A tyrosine on one of the target's helices sat in the middle of the site, flanked by leucines and an aspartate. The target was an (Fe-S)-binding protein from a Candidatus Verstraetearchaeota archaeon, and the binder was a helical minibinder of 64 residues. All structures and binding effects described here were predicted by computation, and none was measured in a laboratory.

Target sequence: MSLREMSKEKIYRDSRKCIRCGYCVYVCPSWIAHGRREPYSPRARSILAALALENPGDTELLLMSLDTIYSCNTCKRCYLECPTGVNVADMVIYVRHFLVNALAEKGKL

Starting binder: DLEEQVEKLKKVFKKNPKLKKTMKKIFKKHAKTNPKAKELYEEAKKEGDEDKGIAEFFAHPPEQ

Computed backbone of the complex, before any changes:
Amino acid sequence: MSLREMSKEKIYRDSRKCIRCGYCVYVCPSWIAHGRREPYSPRARSILAALALENPGDTELLLMSLDTIYSCNTCKRCYLECPTGVNVADMVIYVRHFLVNALAEKGKL
Amino acid sequence: DLEEQVEKLKKVFKKNPKLKKTMKKIFKKHAKTNPKAKELYEEAKKEGDEDKGIAEFFAHPPEQ
Repeated sequence: MSLREMSKEKIYRDSRKCIRCGYCVYVCPSWIAHGRREPYSPRARSILAALALENPGDTELLLMSLDTIYSCNTCKRCYLECPTGVNVADMVIYVRHFLVNALAEKGKL
Repeated sequence: DLEEQVEKLKKVFKKNPKLKKTMKKIFKKHAKTNPKAKELYEEAKKEGDEDKGIAEFFAHPPEQ
């Protein structure tokens, strides 16, 4: 087992803490600014973070994830409202580094 | 290192114009909702260094 699986498992475990209550969605300024569309919600970002980590070769998914992941202002308003303690801002910061590196590697190929 | 990541992305943009175009579109979109990103976008436009502006945004996005 590689250390990558342990890291992916950590993000996956955190994304699975979501009970789909929606409290985070209404406080997200980015969600409002993007027309109140679910992909720009904090809970959707947690799911996309896990998907991007699991599918590093899927360029279309990585580009779609860039849009939603970089729409986050990392303000932590959603974290304050989350009853299960999902810290989407920290997940976003981690995944941003991953996305940049993964896209840079594809440029070499 | 921030400067290293910026240089890596600029190299990627030279090899992948389609990827750069998509990332520019995302950068411009977020500049509409993030004042610090808007400043970066406008500075890159004034300097005529589009690649640097895009690379800086994705390597070190502005925090609130």

That tyrosine, target Y70, was met by binder H30, F57, F58 and P61. The binder's second helix laid L19, M23 and I26 along target L63, L66 and D67, with K29 and H30 making polar bonds to D67. On its first helix, L9 and V12 reached target V100, A104 and G107. Each step applied replacements to the running best, initially this design.

Step 1. The K29L+F57V+F58V variant was predicted to bind less avidly than the running best. It could not be placed reliably on the target, so only the old contacts offered clues. Leucine could not reproduce the salt bridge from K29 to target D67, and valines offered less surface than the rings that had covered target Y70. Either loss may have mattered.

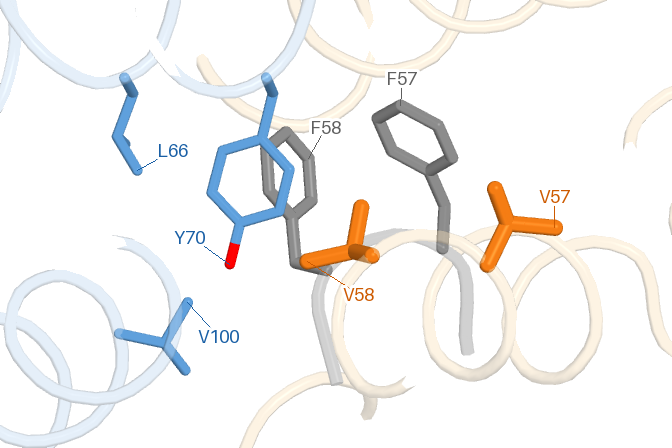
Binder F58V and F57V beside target L66, Y70 and V100, with old side chains gray, new ones orange and target residues blue. Each close-up shows one of several predicted models, with close polar atoms joined by dashes; the text counts only contacts that most of the models share.

Step 2. T22Q+I26N+F57I was a predicted downgrade to binding, and its position on the target was uncertain. Binder T22 had only grazed target L63, but I26 had rested against L66 and D67. A polar asparagine there plausibly weakened the packing, as might removing the F57 ring from target Y70.

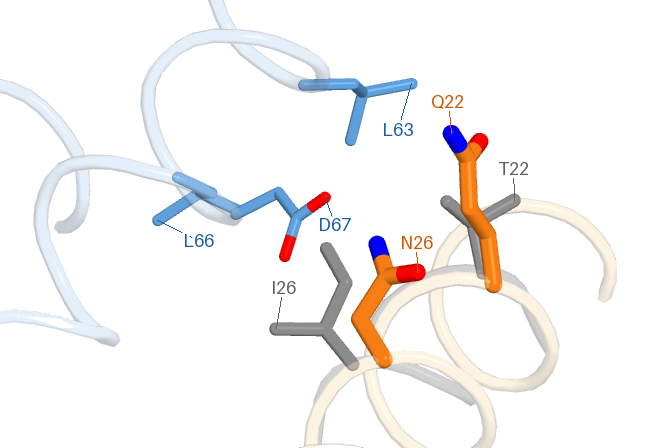
I26N and T22Q, overlaid on the earlier pose, with target L63, L66 and D67.

Step 3. A59V was expected to come out ahead of the running best if tested, and it was carried forward. On the binder's fourth helix, alanine had made no lasting contact, whereas valine brushed target H97 and V100. Binder M23 gained target L103, while L9 loosened from V100. The extra bulk probably filled out the edge of this hydrophobic patch.

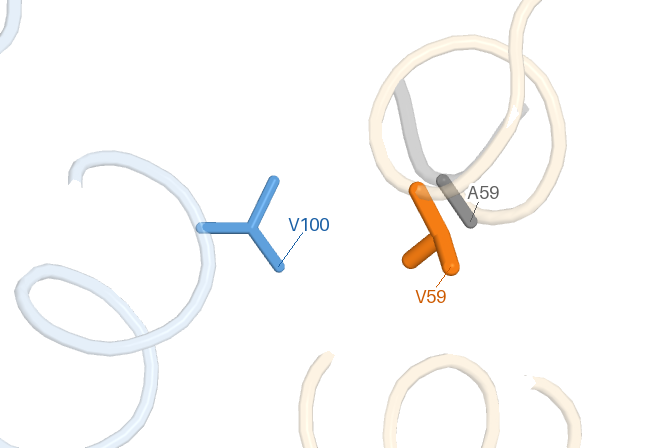
A59V beside target V100.

Step 4. With K29D, binding was expected to decrease relative to the running best. The lysine had formed a salt bridge with target D67 and a hydrogen bond with Y40. The short, negative aspartate held neither, and a new touch between binder T33 and target A33 apparently did not compensate. This lone replacement suggested that position 29 needed reach, positive charge or both.

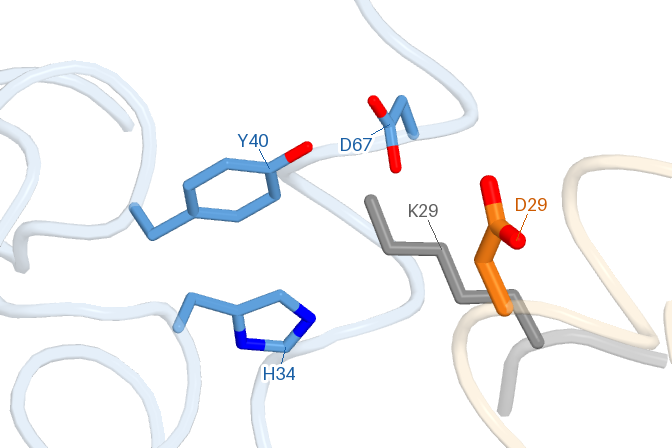
K29D with target H34, Y40 and D67.

Step 5. The K15E+L19K+F58V variant was predicted to bind far less avidly than the running best, with no dependable pose. Binder K15 had only skimmed target G107 and K108, so the likelier costs lay elsewhere. L19K put a charge against hydrophobic target L63, and F58V shortened a side chain that had spanned L66 and Y70.

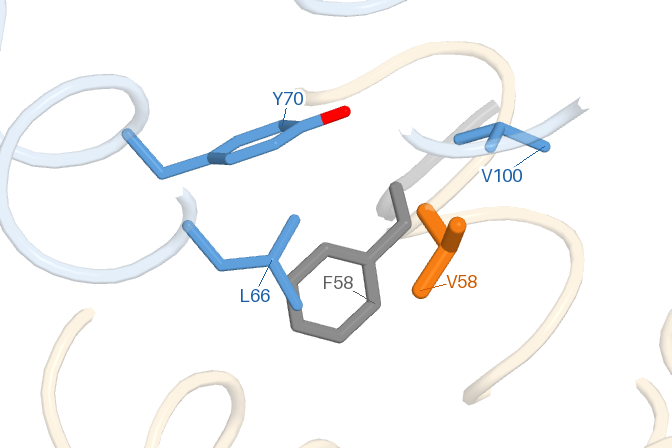
F58V, overlaid on the earlier pose, with target L66, Y70 and V100.

Step 6. V12I+K15Q+F58Y counted as a downgrade to predicted binding, and the complex was not modelled with confidence. Binder V12 had sat against target A104 and G107, where an added carbon may not have fitted. Tyrosine at 58 brought a hydroxyl toward the largely nonpolar surface by target L66. Neither effect was isolated.

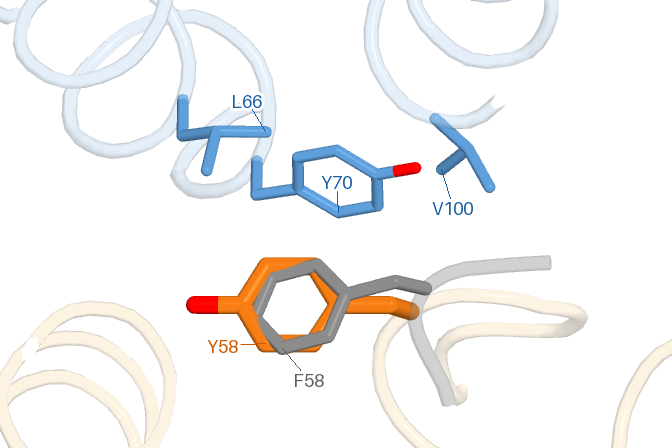
F58Y with target L66, Y70 and V100.

Step 7. In a test, L9D+L19I+K29H was expected to fall far behind the running best. No trustworthy pose emerged. Aspartate placed a charge near target V100, isoleucine changed the shape presented to L63, and histidine, shorter than lysine and mostly neutral, was unlikely to preserve the salt bridge to D67.

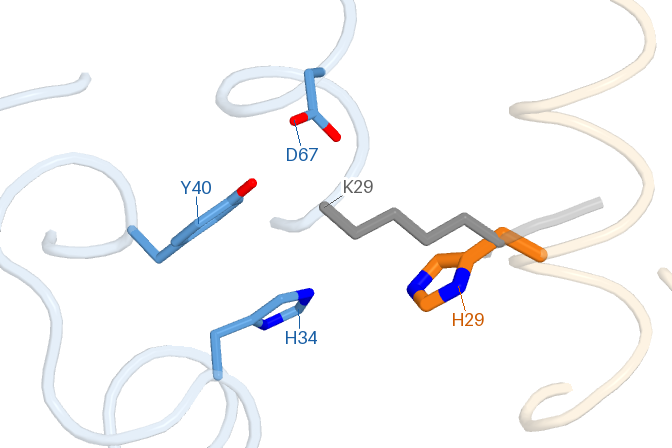
K29H, overlaid on the earlier pose, with target H34, Y40 and D67.

Step 8. K29E+F57V+F58E was expected to decrease binding sharply relative to the running best, and the binder found no convincing placement. Glutamate at 29 would have faced the like charge of target D67. The other replacements stripped the rings from target Y70 and put an acid beside L66, so the polar and hydrophobic contacts probably suffered together.

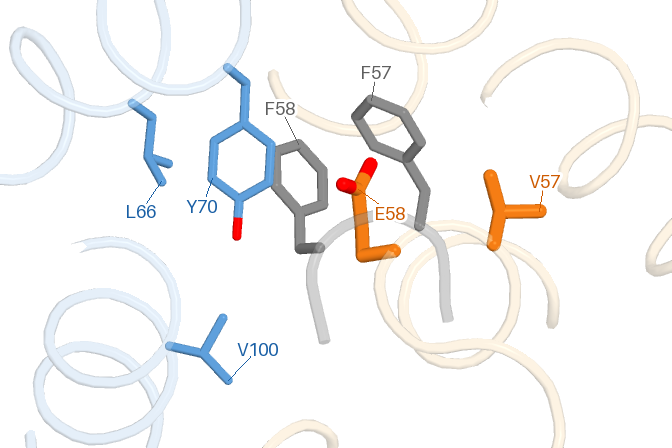
F58E and F57V, overlaid on the earlier pose, with target L66, Y70 and V100.

Step 9. The K11R+L19V+K46A variant was predicted to bind more avidly than the running best, and took its place. Binder positions 11 and 46 had no stable target contact before or after, while the smaller V19 still met target L63. Binder M23 now reached L63 too, K8 and K15 settled against target A104 and G107, and P61 lost target R96. Valine may have let the helices sit closer, but its contribution could not be separated.

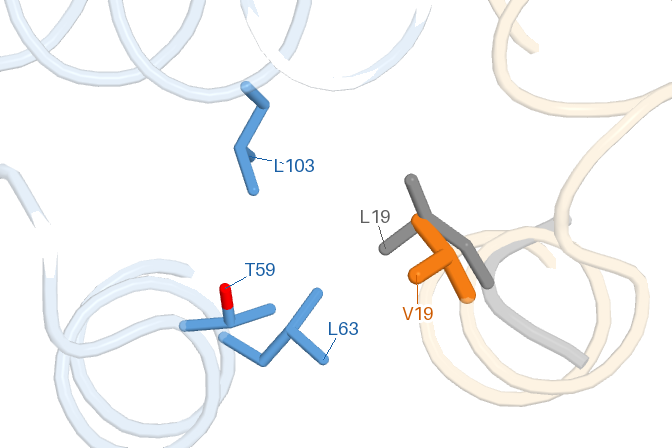
L19V with target T59, L63 and L103.

Step 10. V12I+K15A+K29R amounted to a large predicted downgrade, with the binding geometry left in doubt. Isoleucine again added bulk against target A104 and G107, and alanine cut short the side chain with which binder K15 had met G107. Arginine preserved the positive charge facing target D67, so the first helix was the more plausible source of trouble.

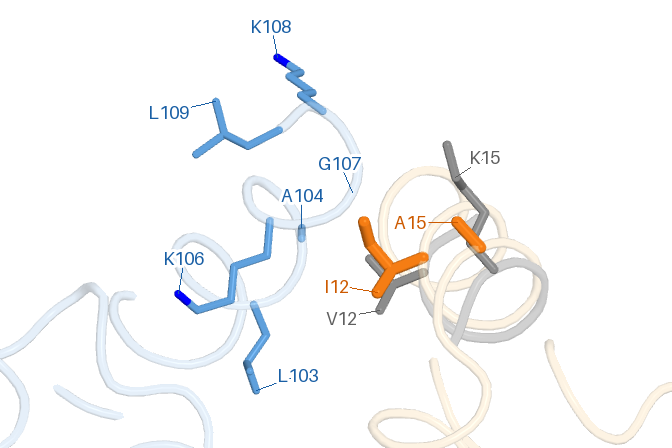
V12I and K15A with target L103, A104 and K106 through L109.

Step 11. V12F+M23F+V59L was expected to come out well behind the running best, and gave no reliable pose. Every replacement enlarged a binder side chain near the target. Flexible M23 had fitted among target L63, L66 and L103, where a rigid ring may have clashed. Phenylalanine at 12 risked similar crowding against target A104 and G107.

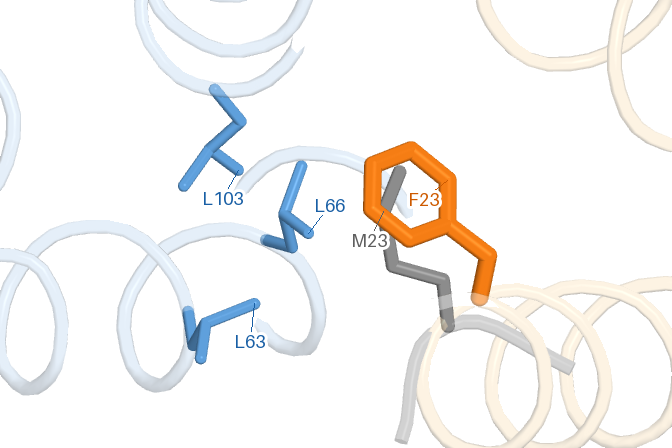
M23F with target L63, L66 and L103.

Step 12. With V19I+H30Q+F58V, predicted binding fell steeply relative to the running best, and the pose was unresolved. Binder H30 had hydrogen-bonded to the side chain and backbone of target D67 while leaning on Y70 and S71. Glutamine could offer hydrogen bonds but lacked the ring. The accompanying changes against target L63 and L66 had both appeared in earlier unfavorable combinations, leaving the cause open.

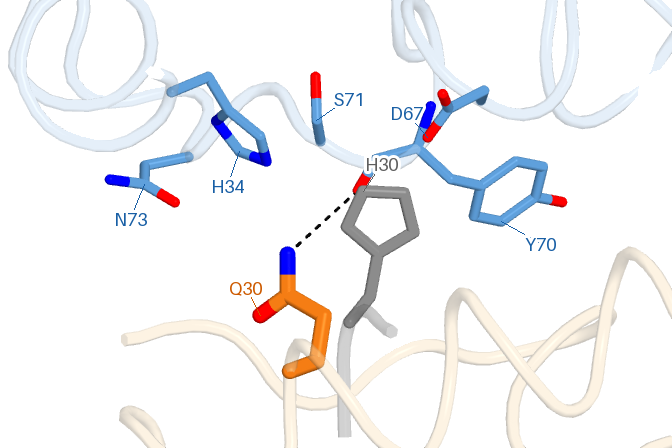
H30Q with target H34, D67, Y70, S71 and N73.

Step 13. The K29N variant was predicted to bind less avidly than the running best. Asparagine lost the bonds to target Y40 and D67, and neighboring binder H30 also let go of D67. A new salt bridge from binder K18 to target E60 was apparently not enough. Since a neutral residue also fell short, charge repulsion was probably not the whole explanation for K29D.

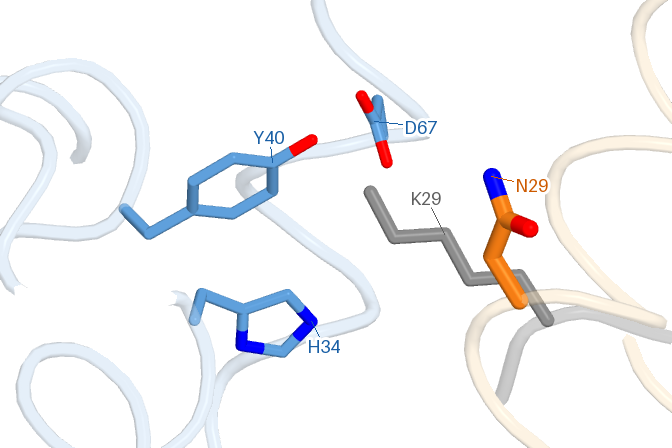
K29N with target H34, Y40 and D67.

Step 14. K8V+I26F+F58W was a major downgrade to modelled binding, with no credible placement. Valine removed a positive charge near target K108, which in principle should have helped. However, I26F and F58W both brought larger groups toward target L66, and may have overfilled that part of the interface.

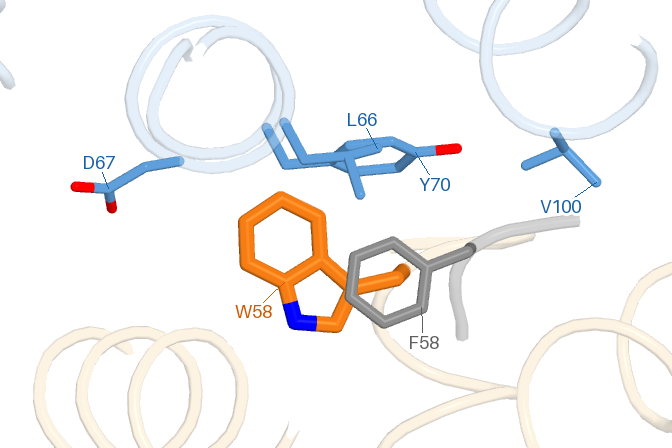
F58W with target L66, D67, Y70 and V100.

Step 15. Q5K+K8A+K29R was expected to finish ahead in a test, and became the running best. Binder K5 kept the hydrogen bond that glutamine had made to target N101. A8 fitted against target A104 and G107, without the charge that K8 had held near target K108. R29 retained the salt bridge to target D67, bonded to its backbone as well, and traded Y40 for a hydrogen bond and packing with H34.

Along the binder's first helix, R11 gained target L109 and the backbone of G107, V12 moved from A104 and G107 to K106, and K15 left G107. Both reduced repulsion and arginine's broader hydrogen bonding may have helped. K29R had also been part of step 10, so it was no guarantee of a gain.

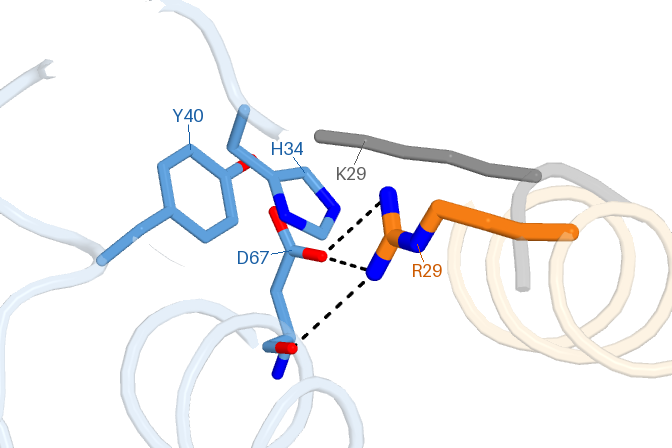
K29R with target H34, Y40 and D67.

Step 16. With L9M+K18N+V19F, binding was expected to drop far below the running best, and no pose could be trusted. Binder K18 had by then formed a salt bridge with target E60, which asparagine could not maintain. Phenylalanine may have been too large against target L63, and methionine altered the side chain resting on L103 and A104.

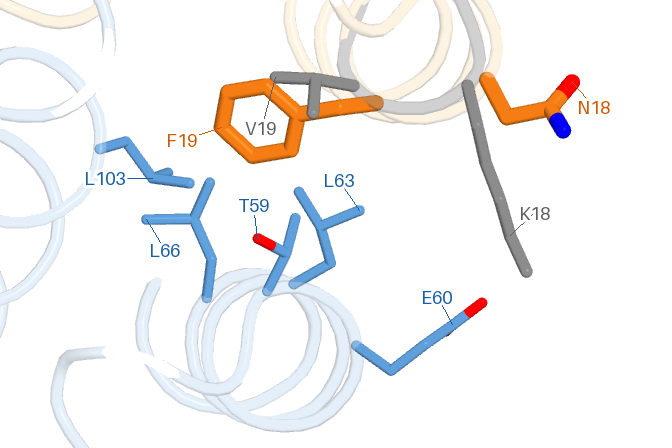
V19F and K18N, overlaid on the earlier pose, with target T59, E60, L63, L66 and L103.

Step 17. The R11H+F58L+Q64N variant was predicted to bind more avidly than the running best, and was kept. The pose shifted. Binder F58 had been lying on target Y70 and V100, whereas L58 met L66 and Y70 and hydrogen-bonded to Y70 through its backbone. At the binder's tail, where Q64 had held no contact, N64 made backbone-mediated hydrogen bonds with target N73 and T74.

Binder T22, M23 and I26 gained target D67, Y70 and S71, respectively. H11 still touched target G107 but lacked arginine's bond to it and contact with L109, and the binder's links to target K106 and E60 disappeared. The closer fit around Y70 and the anchored tail presumably outweighed these losses, though no replacement was tried alone.

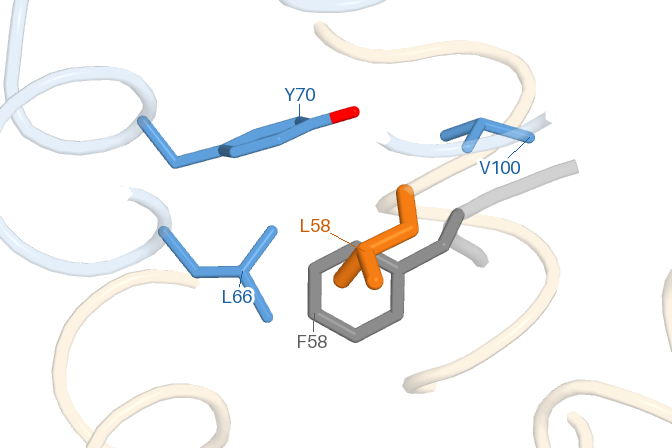
F58L with target L66, Y70 and V100.

This design was the overall best, with a confidently modelled interface and far better predicted binding than the start.

Final binder: DLEEKVEALKHVFKKNPKVKKTMKKIFKRHAKTNPKAKELYEEAKAEGDEDKGIAEFLVHPPEN

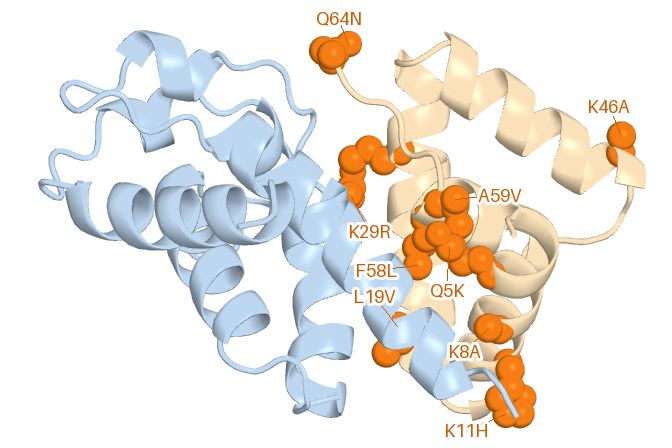
The whole final complex, with the target pale blue, the binder pale orange and side chains that differ from the start as orange spheres.

The predictions favored a close hydrophobic fit around target Y70 and L66, supplied by binder M23, I26, F57, L58 and P61, with V19 on target L63 and V59 added at the edge. Position 58 did not need a ring, since leucine served, but valine, glutamate, tyrosine and tryptophan appeared only in losing combinations. Against target A104 and G107, the favored design used a small A8 and a nonpolar L9, and left V12 unenlarged.

Around that core, the predictions favored a long, positive side chain at binder position 29, near target D67 and H34. The final R29 engaged H34, while binder H30 had moved to target N73 and the Y70 backbone. Binder K5 bonded to target N101 and N64 to the N73–T74 loop, and the acidic E4 and E63 paired with target K108 and R96. The clearest thing to avoid was aspartate or asparagine at 29, each unfavorable on its own. With less certainty, because they came in groups, the predictions also argued against charges at 9, 19 or 58 and bulky rings at 12, 19, 23 or 26.